# Reading a nanobody interface on a clan AA aspartic protease

The surface this nanobody covers is made largely of β-strands and the loops beside them, with hydrophobic side chains lying among lysines and an arginine. It belongs to a clan AA aspartic protease from an unclassified Chamaesiphon, and the sequence may be just one domain of that protein. All structures here are computed, and each change in binding reflects how a structure prediction model rates the interface, with nothing measured.

Target: MTMFGRVNRSREAILKLVILGDENLKVAVDAVIDTGFNGDLILPLETISELGLKIQGYQKAILGDGTISQFQVYAATVIWDGARKLVEVNAATSGALIGMGLLEGYKLEVDSIPDGVVTIGVLEL

Starting nanobody: QVQLVESGGGLVQVGGSLRLSCVVSGSVLDIQLIGWYRQAPGKRREMVADIYGDGGPDYAGSVKGRFTISRDNAKKTSYLQMNNVKPEDTGVYYCRLFGFDDYWGQGTQVTVSS

Predicted complex (target, then binder):
């Protein structure tokens, strides 16, 4: 199956991602594809709260000022390539981001113009 | 424009069977999730069944074991097979395509009679 997205007017490659929450709740978000992020998914705290996502653990990160901080890690089920997939979620103040963890095994193609097509398909070996 | 059209509703006797269809038309490149919902008079719309792109289903507890959801990706169609229907199954049945723009069909009436 092939997933499709679009380049927005802010030059971001966007995929609409459906995330499953408690009690059959489903929320769609515009997620920016960020190949500089090596995790699975970043969500805003308010989205995490709305979905009722559970804390899975903690991670350490080095901040921009060189200090080490701990961040809560959540779990969520998303719809990825037509299937339910359990992924790791990091919270941030930014919008939603899709990282290289989710893209593993997929080919990303971006027509880098406003309204350009974003295509994510299984990588052929 | 995306459109969802339900069909197959009607009158069915208690314990009987009915098959509903939902056809998705318009500019939809991928269909990751189709849901079926129902609304009885004076009640809130409730989830009945979901079917994912890989063909996996989820069911509301009240219909599990009696209803079967399926999809035909080539026809962009979902089916809801309703078996052993009960009076509580009476209502308007809607299909929903999940995304930023929630797409709903117009609904098809199912009436279960004794």
């Amino acid at each position: 199956m092939t997933m499709f997205g679009r380049v927005n007017r802010s030059r971001e490659a966007i995929l609409k991602l459906v995330i499953l929450g408690d009690e059959n709740l489903k929320v769609a978000v515009d997620a920016v594809i960020d190949t500089g992020f090596n995790g699975d998914l970043i969500l805003p705290l308010e989205t995490i709260s709305e979905l009722g996502l559970k804390i899975q653990g903690y991670q350490k990160a080095i901040l921009g000022d060189g200090t080490i901080s701990q961040f809560q890690v959540y779990a969520a089920t998303v719809i990825w390539d037509g299937a339910r997939k359990l992924v790791e979620v990091n919270a941030a103040t930014s919008g939603a981001l899709i990282g290289m963890g989710l893209l593993e095994g997929y080919k990303l193609e971006v027509d880098s113009i406003p309204d350009g097509v974003v295509t994510i398909g299984v990588l052929e070996l | 424009q995306v459109q969802l059209v339900e069909s197959g509703g009607g009158l069915v006797q208690v314990g009987g069977s009915l098959r509903l269809s939902c056809v998705v038309s318009g500019s939809v490149l991928d269909i990751q999730l189709i849901g079926w919902y129902r609304q009885a008079p004076g009640k809130r719309r409730e989830m009945v069944a979901d079917i994912y792109g890989d063909g996996g289903p989820d069911y509301a507890g009240s219909v599990k074991g009696r209803f079967t959801i399926s999809r035909d990706n080539a026809k962009k169609t979902s089916y809801l097979q309703m078996n052993n229907v009960k009076p509580e199954d009476t209502g308007v049945y809607y299909c929903r395509l999940f995304g930023f723009d929630d797409y709903w069909g117009q609904g098809t009436q199912v009436t279960v009679s004794s």

Numbering runs sequentially along each chain and follows no antibody scheme. At the start, the binder's CDR1 lies against target F4, K26 and I79. CDR2 hydrogen-bonds to the backbone of target G82 and forms salt bridges with K26 and R84, while CDR3 touches target K16 and K26. Substitutions always name binder residues. Each mutant is built on and compared with the working design, the best one so far.

## 1. G53V

What happens when valine replaces this CDR2 glycine?

Prediction: Predicted affinity falls sharply. Binder G53 makes a backbone-to-backbone hydrogen bond with target G82, whereas the mutant cannot be placed on the target with confidence. Valine branches right next to the backbone, which may make the shape needed for that bond hard to adopt.

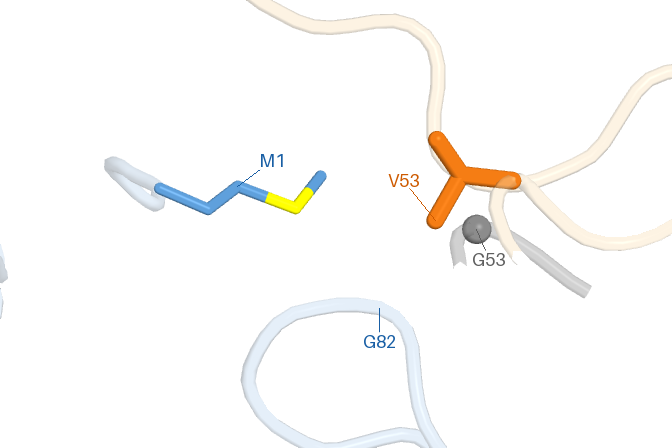
G53V near target M1 and G82, with the old side chain in gray, the new one in orange and target residues in blue. Each close-up shows one of several predicted models, with close polar atoms joined by dashes; the discussion ignores those that don't recur across predictions.

## 2. D30G

Does CDR1 do better or worse with glycine in place of aspartate?

Prediction: The mutant scores far above the starting sequence and becomes the working design. Binder D30 rests against target F4, while G30 only grazes T2 and F4. The nanobody repositions, and its Q32 gains contact with target M3 and G82 and a hydrogen bond to the D81 backbone, although binder L33 and F98 leave target K26. Removing the side chain plausibly lets the loop settle more favorably.

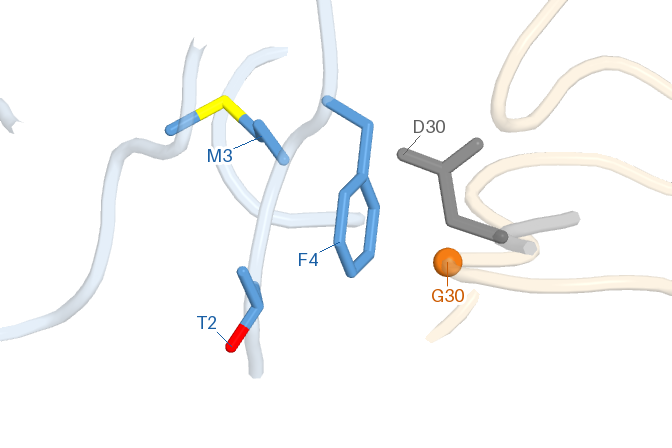
D30G beside target T2, M3 and F4.

## 3. F100D

How does an acid fare in place of this CDR3 ring?

Prediction: Predicted binding is weaker. Binder F100 lies against target F4 and R6, but aspartate merely brushes F4 and K16. Framework residues Y37, R44 and M47 also lose contacts with target K26, L25 and N24, respectively. In this background, those scattered losses may matter as much as the missing ring.

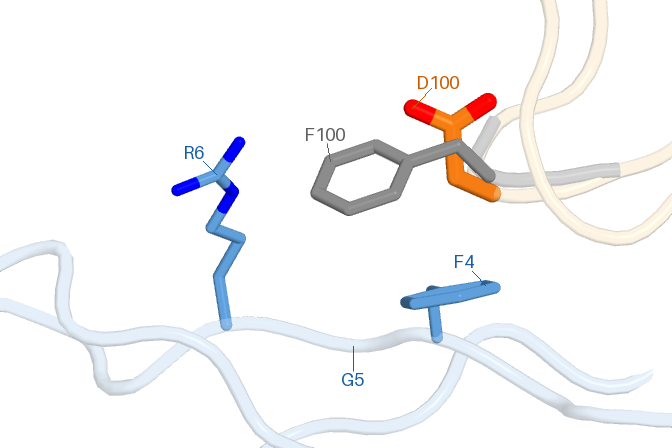
F100D with target F4, G5 and R6.

## 4. D58G/F98P

What follows from a glycine in CDR2 together with a proline in CDR3?

Prediction: This is a much poorer predicted binder. In the working design, D58 forms salt bridges with target K26 and R84, and F98 covers target K16, L17 and V18. The mutant has no reliable modelled placement. It gives up a charge and an aromatic ring while altering backbone flexibility twice, so neither substitution can be singled out.

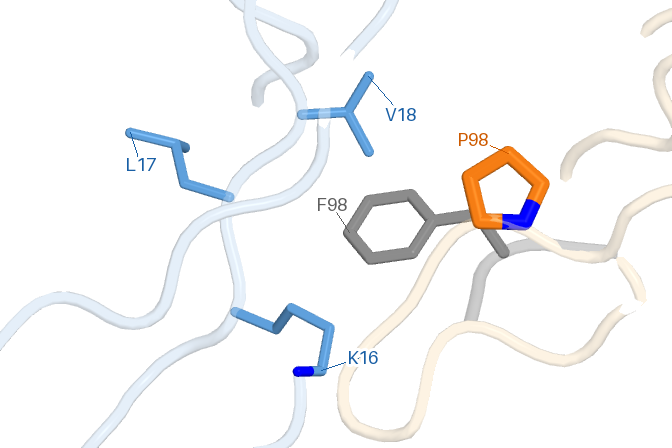
F98P laid onto the earlier design's pose, with target K16, L17 and V18.

## 5. F100Y

How much difference does one hydroxyl on the CDR3 ring make?

Prediction: Predicted affinity drops steeply. Tyrosine keeps the contacts with target F4 and R6, adds G5 and hydrogen-bonds to R6. Elsewhere, however, binder Q32 loses target M3 and the D81 backbone, and binder Y37 loses target K26, which L33 and D50 now touch. The local gain seems to come at the expense of the wider fit.

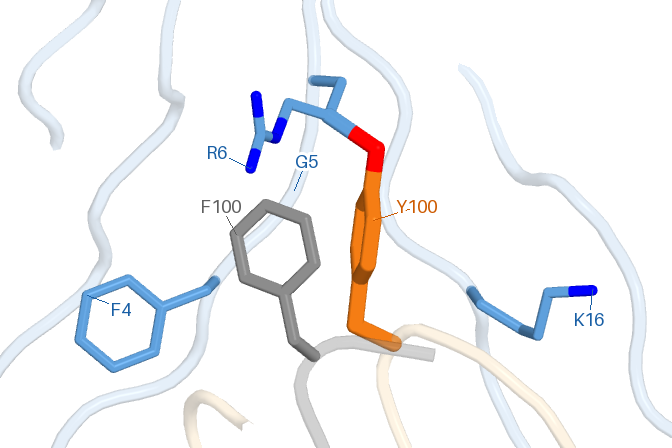
F100Y among target F4, G5, R6 and K16.

## 6. Q32A

What if this CDR1 glutamine is trimmed to alanine?

Prediction: The mutant underperforms in silico by a wide margin. Binder Q32 touches target M3 and G82 and hydrogen-bonds to the backbones of D81 and G82. Alanine holds no lasting contact, and the nanobody moves, with its L33 trading target I79 for K26. Glutamine's reach and polar tip probably anchor CDR1 to this target loop.

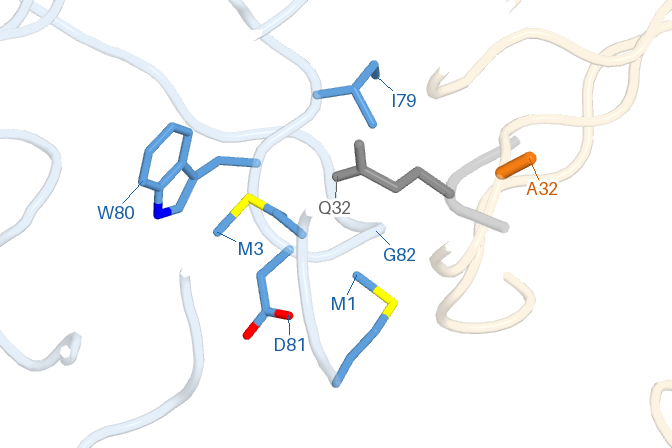
Q32A with target M1, M3, I79, W80, D81 and G82.

## 7. D54N

What comes of swapping an acid for its amide in CDR2?

Prediction: Predicted affinity rises, and D54N joins the working design. Binder N54 keeps the backbone hydrogen bond to target G82 and adds a bond to the D81 backbone, while framework E46 gains contact with target N24. Because target D81 is acidic, removing a nearby negative charge may be what helps.

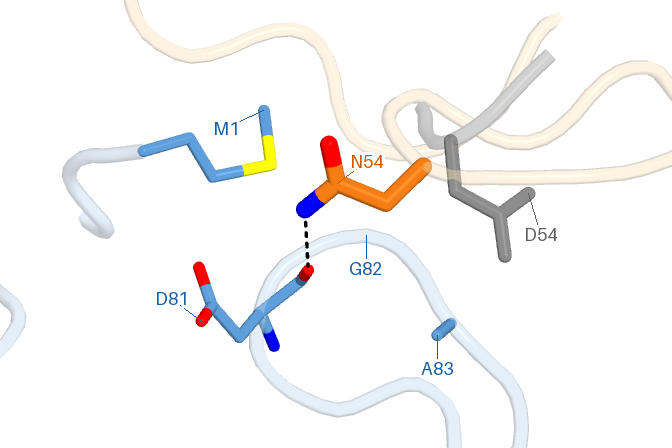
D54N near target M1, D81, G82 and A83.

## 8. Y52G/D101Q

How does the design respond to losing a CDR2 ring and a CDR3 charge?

Prediction: It scores far below the working design. Binder Y52 hydrogen-bonds to target K26 and leans on I79 and R84, whereas glycine just skims G82. Binder D101 forms a salt bridge with target K16, which glutamine hardly reaches. A new salt bridge from binder D50 to target R84 apparently cannot compensate, and either substitution could be responsible.

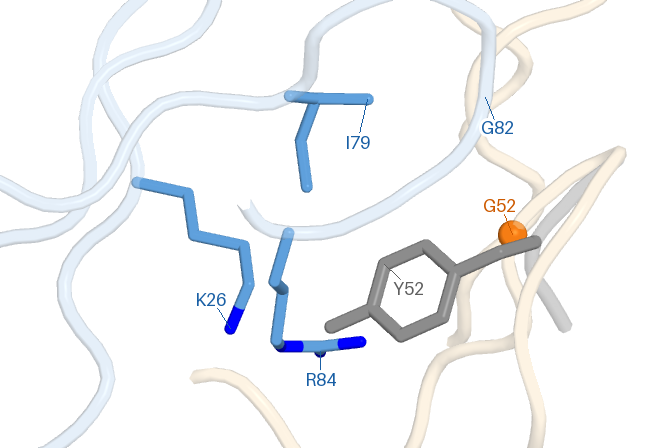
Y52G with target K26, I79, G82 and R84.

## 9. D50N

What does an acid-to-amide swap do at this other CDR2 position?

Prediction: Predicted binding is far weaker. Binder D50 forms a salt bridge with target K26, and with asparagine the model finds no convincing arrangement of the complex. The two side chains are similar in size, so lost charge probably contributes. Unlike position 54, this one faces a positive partner.

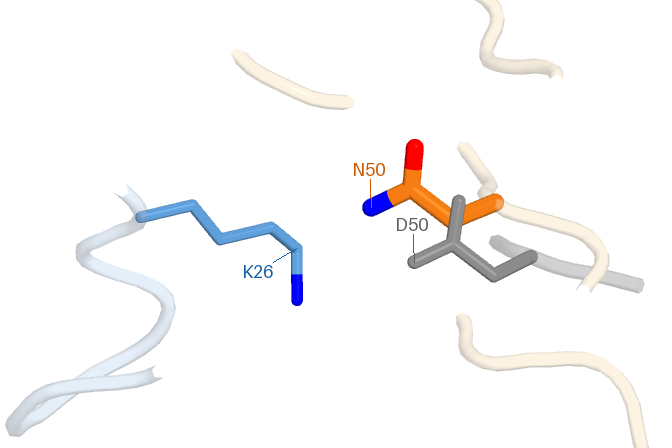
D50N beside target K26.

## 10. P57L/F100D

What happens when aspartate at 100 comes with a CDR2 proline changed to leucine?

Prediction: The pair outperforms the working design in silico, and both substitutions are carried forward. Neither proline nor leucine at 57 has a persistent target contact. D100 gives up the ring's contacts with target F4 and R6, only grazing F4, and binder N54 loses its bond to the target D81 backbone.

The contacts do not explain the gain. F100D alone scored lower before D54N was present, so its effect may depend on context, or leucine may change how CDR2 sits. No mutant tests P57L alone.

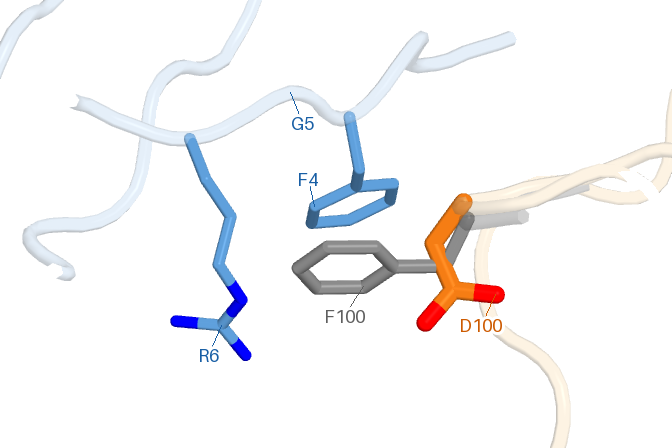
F100D shown against target F4, G5 and R6.

## 11. D58P

How does proline fare in place of this CDR2 aspartate?

Prediction: Predicted affinity falls a long way. Binder D58 pairs with both target K26 and R84, and the mutant yields no trustworthy docking. Proline cannot form those salt bridges and also constrains the backbone, so lost charge and altered shape are both plausible causes.

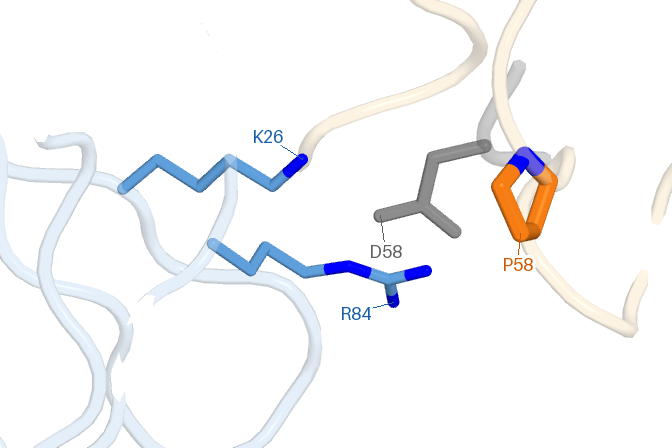
D58P overlaid on the earlier design's pose, near target K26 and R84.

## 12. D100H

Does histidine at this CDR3 position change anything?

Prediction: The mutant scores about level with the working design, which keeps D100. Both side chains make only glancing contact with target F4. The negative charge here therefore seems to contribute little.

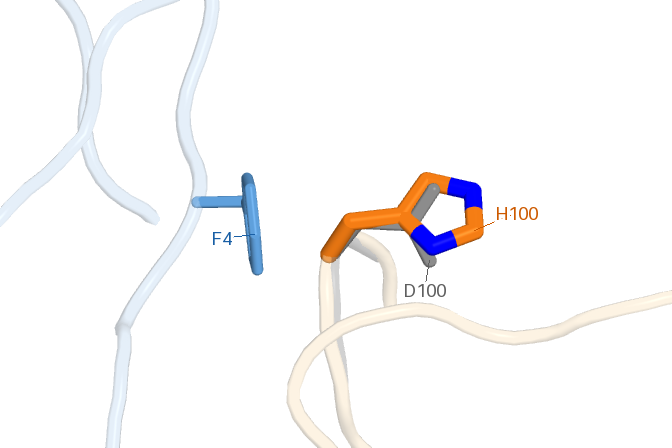
D100H next to target F4.

## 13. F98E

What if glutamate replaces this CDR3 phenylalanine?

Prediction: The result is a far poorer predicted binder. Binder F98 lies across target K16, L17 and V18, and with glutamate the binding position becomes uncertain. A nearby lysine might seem to invite an acid, but this patch probably favors a broad, largely nonpolar side chain.

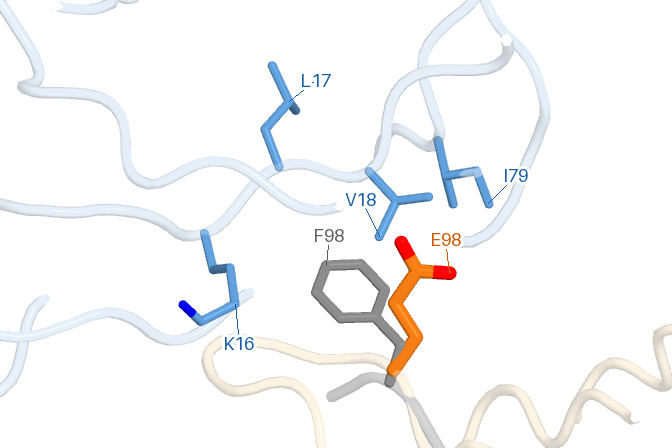
F98E superimposed on the earlier design's pose, with target K16, L17, V18 and I79.

## 14. G30S/R96I

How do a serine in CDR1 and an isoleucine in CDR3 fare together?

Prediction: Predicted binding is much weaker. Binder R96 touches target V18 and hydrogen-bonds to the K26 backbone, while isoleucine keeps no stable contact. S30 lightly brushes target M1 through F4, and binder Q32 loses its packing against target M3 and G82. Either the missing arginine or a disturbed CDR1 could account for the drop.

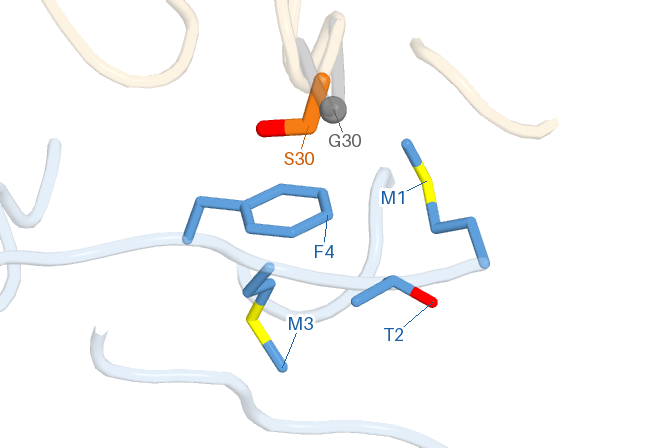
G30S alongside target M1, T2, M3 and F4.

## 15. N54A

What is the effect of shortening this CDR2 asparagine to alanine?

Prediction: Predicted affinity is essentially unchanged, and N54 stays. Alanine preserves the backbone hydrogen bond to target G82, which binder Y52 now also touches. This suggests that the earlier gain from D54N owes more to removing the acid than to adding the amide.

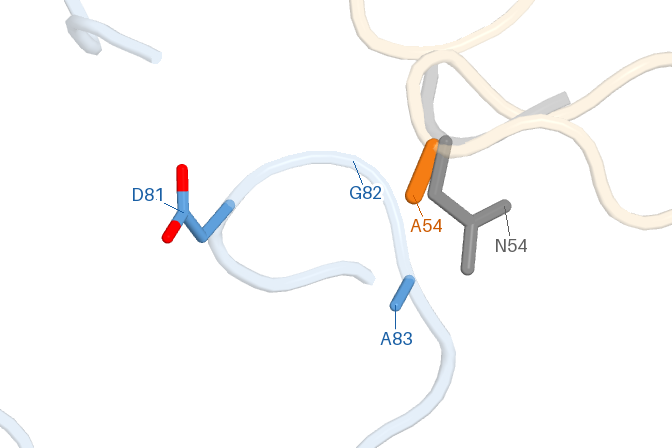
N54A near target D81, G82 and A83.

## 16. L33F/D50S

What results from a larger residue in CDR1 and a smaller one in CDR2?

Prediction: The mutant underperforms in silico. F33 keeps leucine's contact with target I79 and adds V18, while S50 replaces the salt bridge to target K26 with a hydrogen bond. Binder Q32 trades packing against target M3 for D81. The drop is milder than with D50N, perhaps because serine still engages the lysine or the ring compensates, but the two effects are not separated.

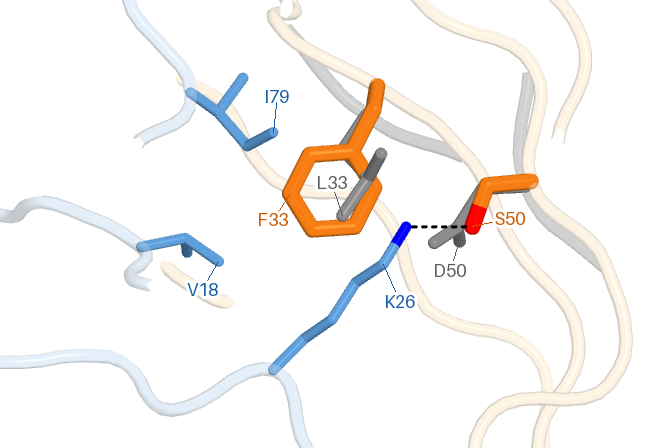
L33F/D50S with target V18, K26 and I79.

## 17. G53R/F98Y

What do an arginine in CDR2 and a tyrosine in CDR3 do together?

Prediction: Predicted binding is about as strong as before, and neither substitution is kept. R53 retains the backbone bond to target G82, reaches M1, and forms a salt bridge with D81 and a hydrogen bond to its backbone. Y98 hydrogen-bonds to the backbones of target K16 and V18 and exchanges contact with L17 for I79.

The added bonds bring no net gain, perhaps because burying polar groups has a cost, or because one substitution offsets the other. Still, position 53 can evidently hold something other than glycine in this setting.

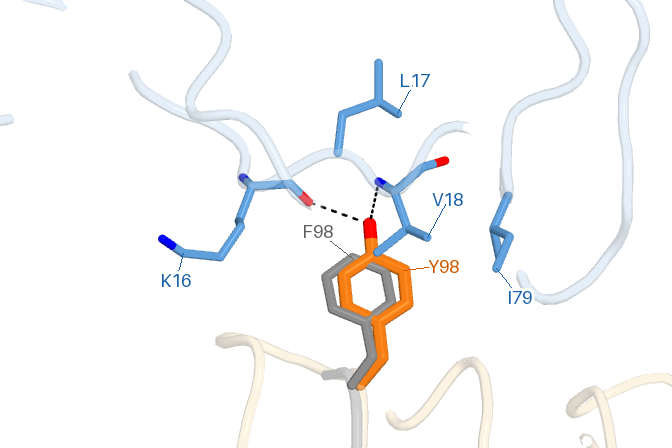
F98Y among target K16, L17, V18 and I79.

## 18. G30K

How does lysine compare with this CDR1 glycine?

Prediction: It scores below the working design. Binder K30 rests on target T2, which glycine only skims, but binder Q32 loses target M3. That contact is also absent with aspartate or serine at 30, suggesting that a side chain here hinders the fit of CDR1.

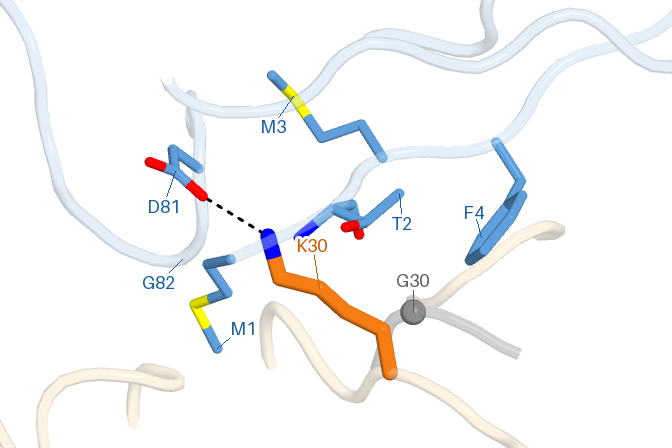
G30K with target M1, T2, M3, F4, D81 and G82.

## 19. L33I/G53Y

What happens with isoleucine in CDR1 and tyrosine in CDR2?

Prediction: Predicted affinity falls heavily. I33 contacts target K26 instead of I79, and Y53 lies against target M1 and G82 without glycine's backbone bond. The nanobody sits differently: its L29 leaves target F4, its Q32 loses target M3 and the D81 backbone, and its R96 comes close to the like charge of target K26. Either substitution might drive this rearrangement.

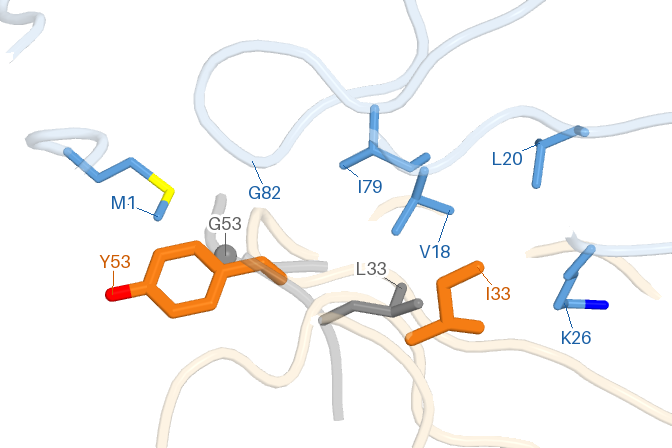
L33I/G53Y with target M1, V18, L20, K26, I79 and G82.

## What the predictions favor

The best design overall carries D30G/D54N/P57L/F100D. It is a far better predicted binder than the starting nanobody, and its interface is modelled with confidence.

Final nanobody: QVQLVESGGGLVQVGGSLRLSCVVSGSVLGIQLIGWYRQAPGKRREMVADIYGNGGLDYAGSVKGRFTISRDNAKKTSYLQMNNVKPEDTGVYYCRLFGDDDYWGQGTQVTVSS

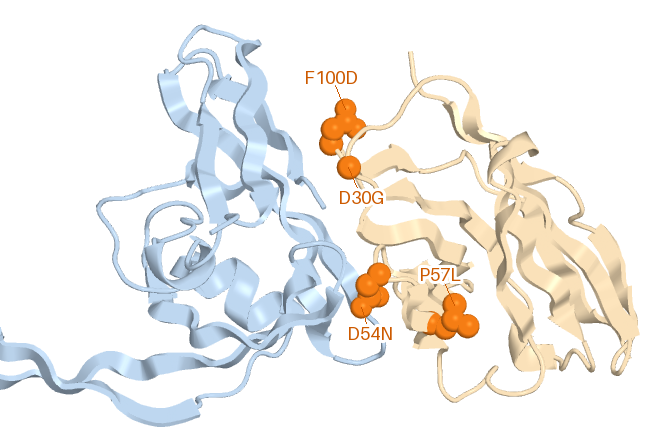
The whole final complex, with the target in pale blue, the binder in pale orange and side chains that differ from the start as orange spheres.

At target K26 and R84, the predictions favor acids at binder positions 50 and 58, with Y52 bonding to the lysine and covering I79 and R84. Binder L33 also rests on target I79, and framework Y37, R44, E46 and M47 line target N24 to K26, although those framework positions are untested.

At the target's D81–G82 loop, they favor backbone hydrogen bonds: glutamine at 32, a residue at 53 that preserves the backbone pairing, and an uncharged residue at 54. Glycine at 30 appears to let CDR1 settle there. Over target K16 to V18, they favor an aromatic ring at 98. Binder R96 and D101 add a backbone hydrogen bond and a salt bridge nearby, but each is changed only as part of a pair. Position 100 depends on context, and the role of L57 remains unexplained.

The changes to avoid are a bulky or charged side chain at 30, a shortened Q32, loss of the acid at 50, valine at 53, proline at 58, glutamate at 98 and tyrosine at 100. In these models, an extra local contact is a poor trade when it unsettles the rest of the interface.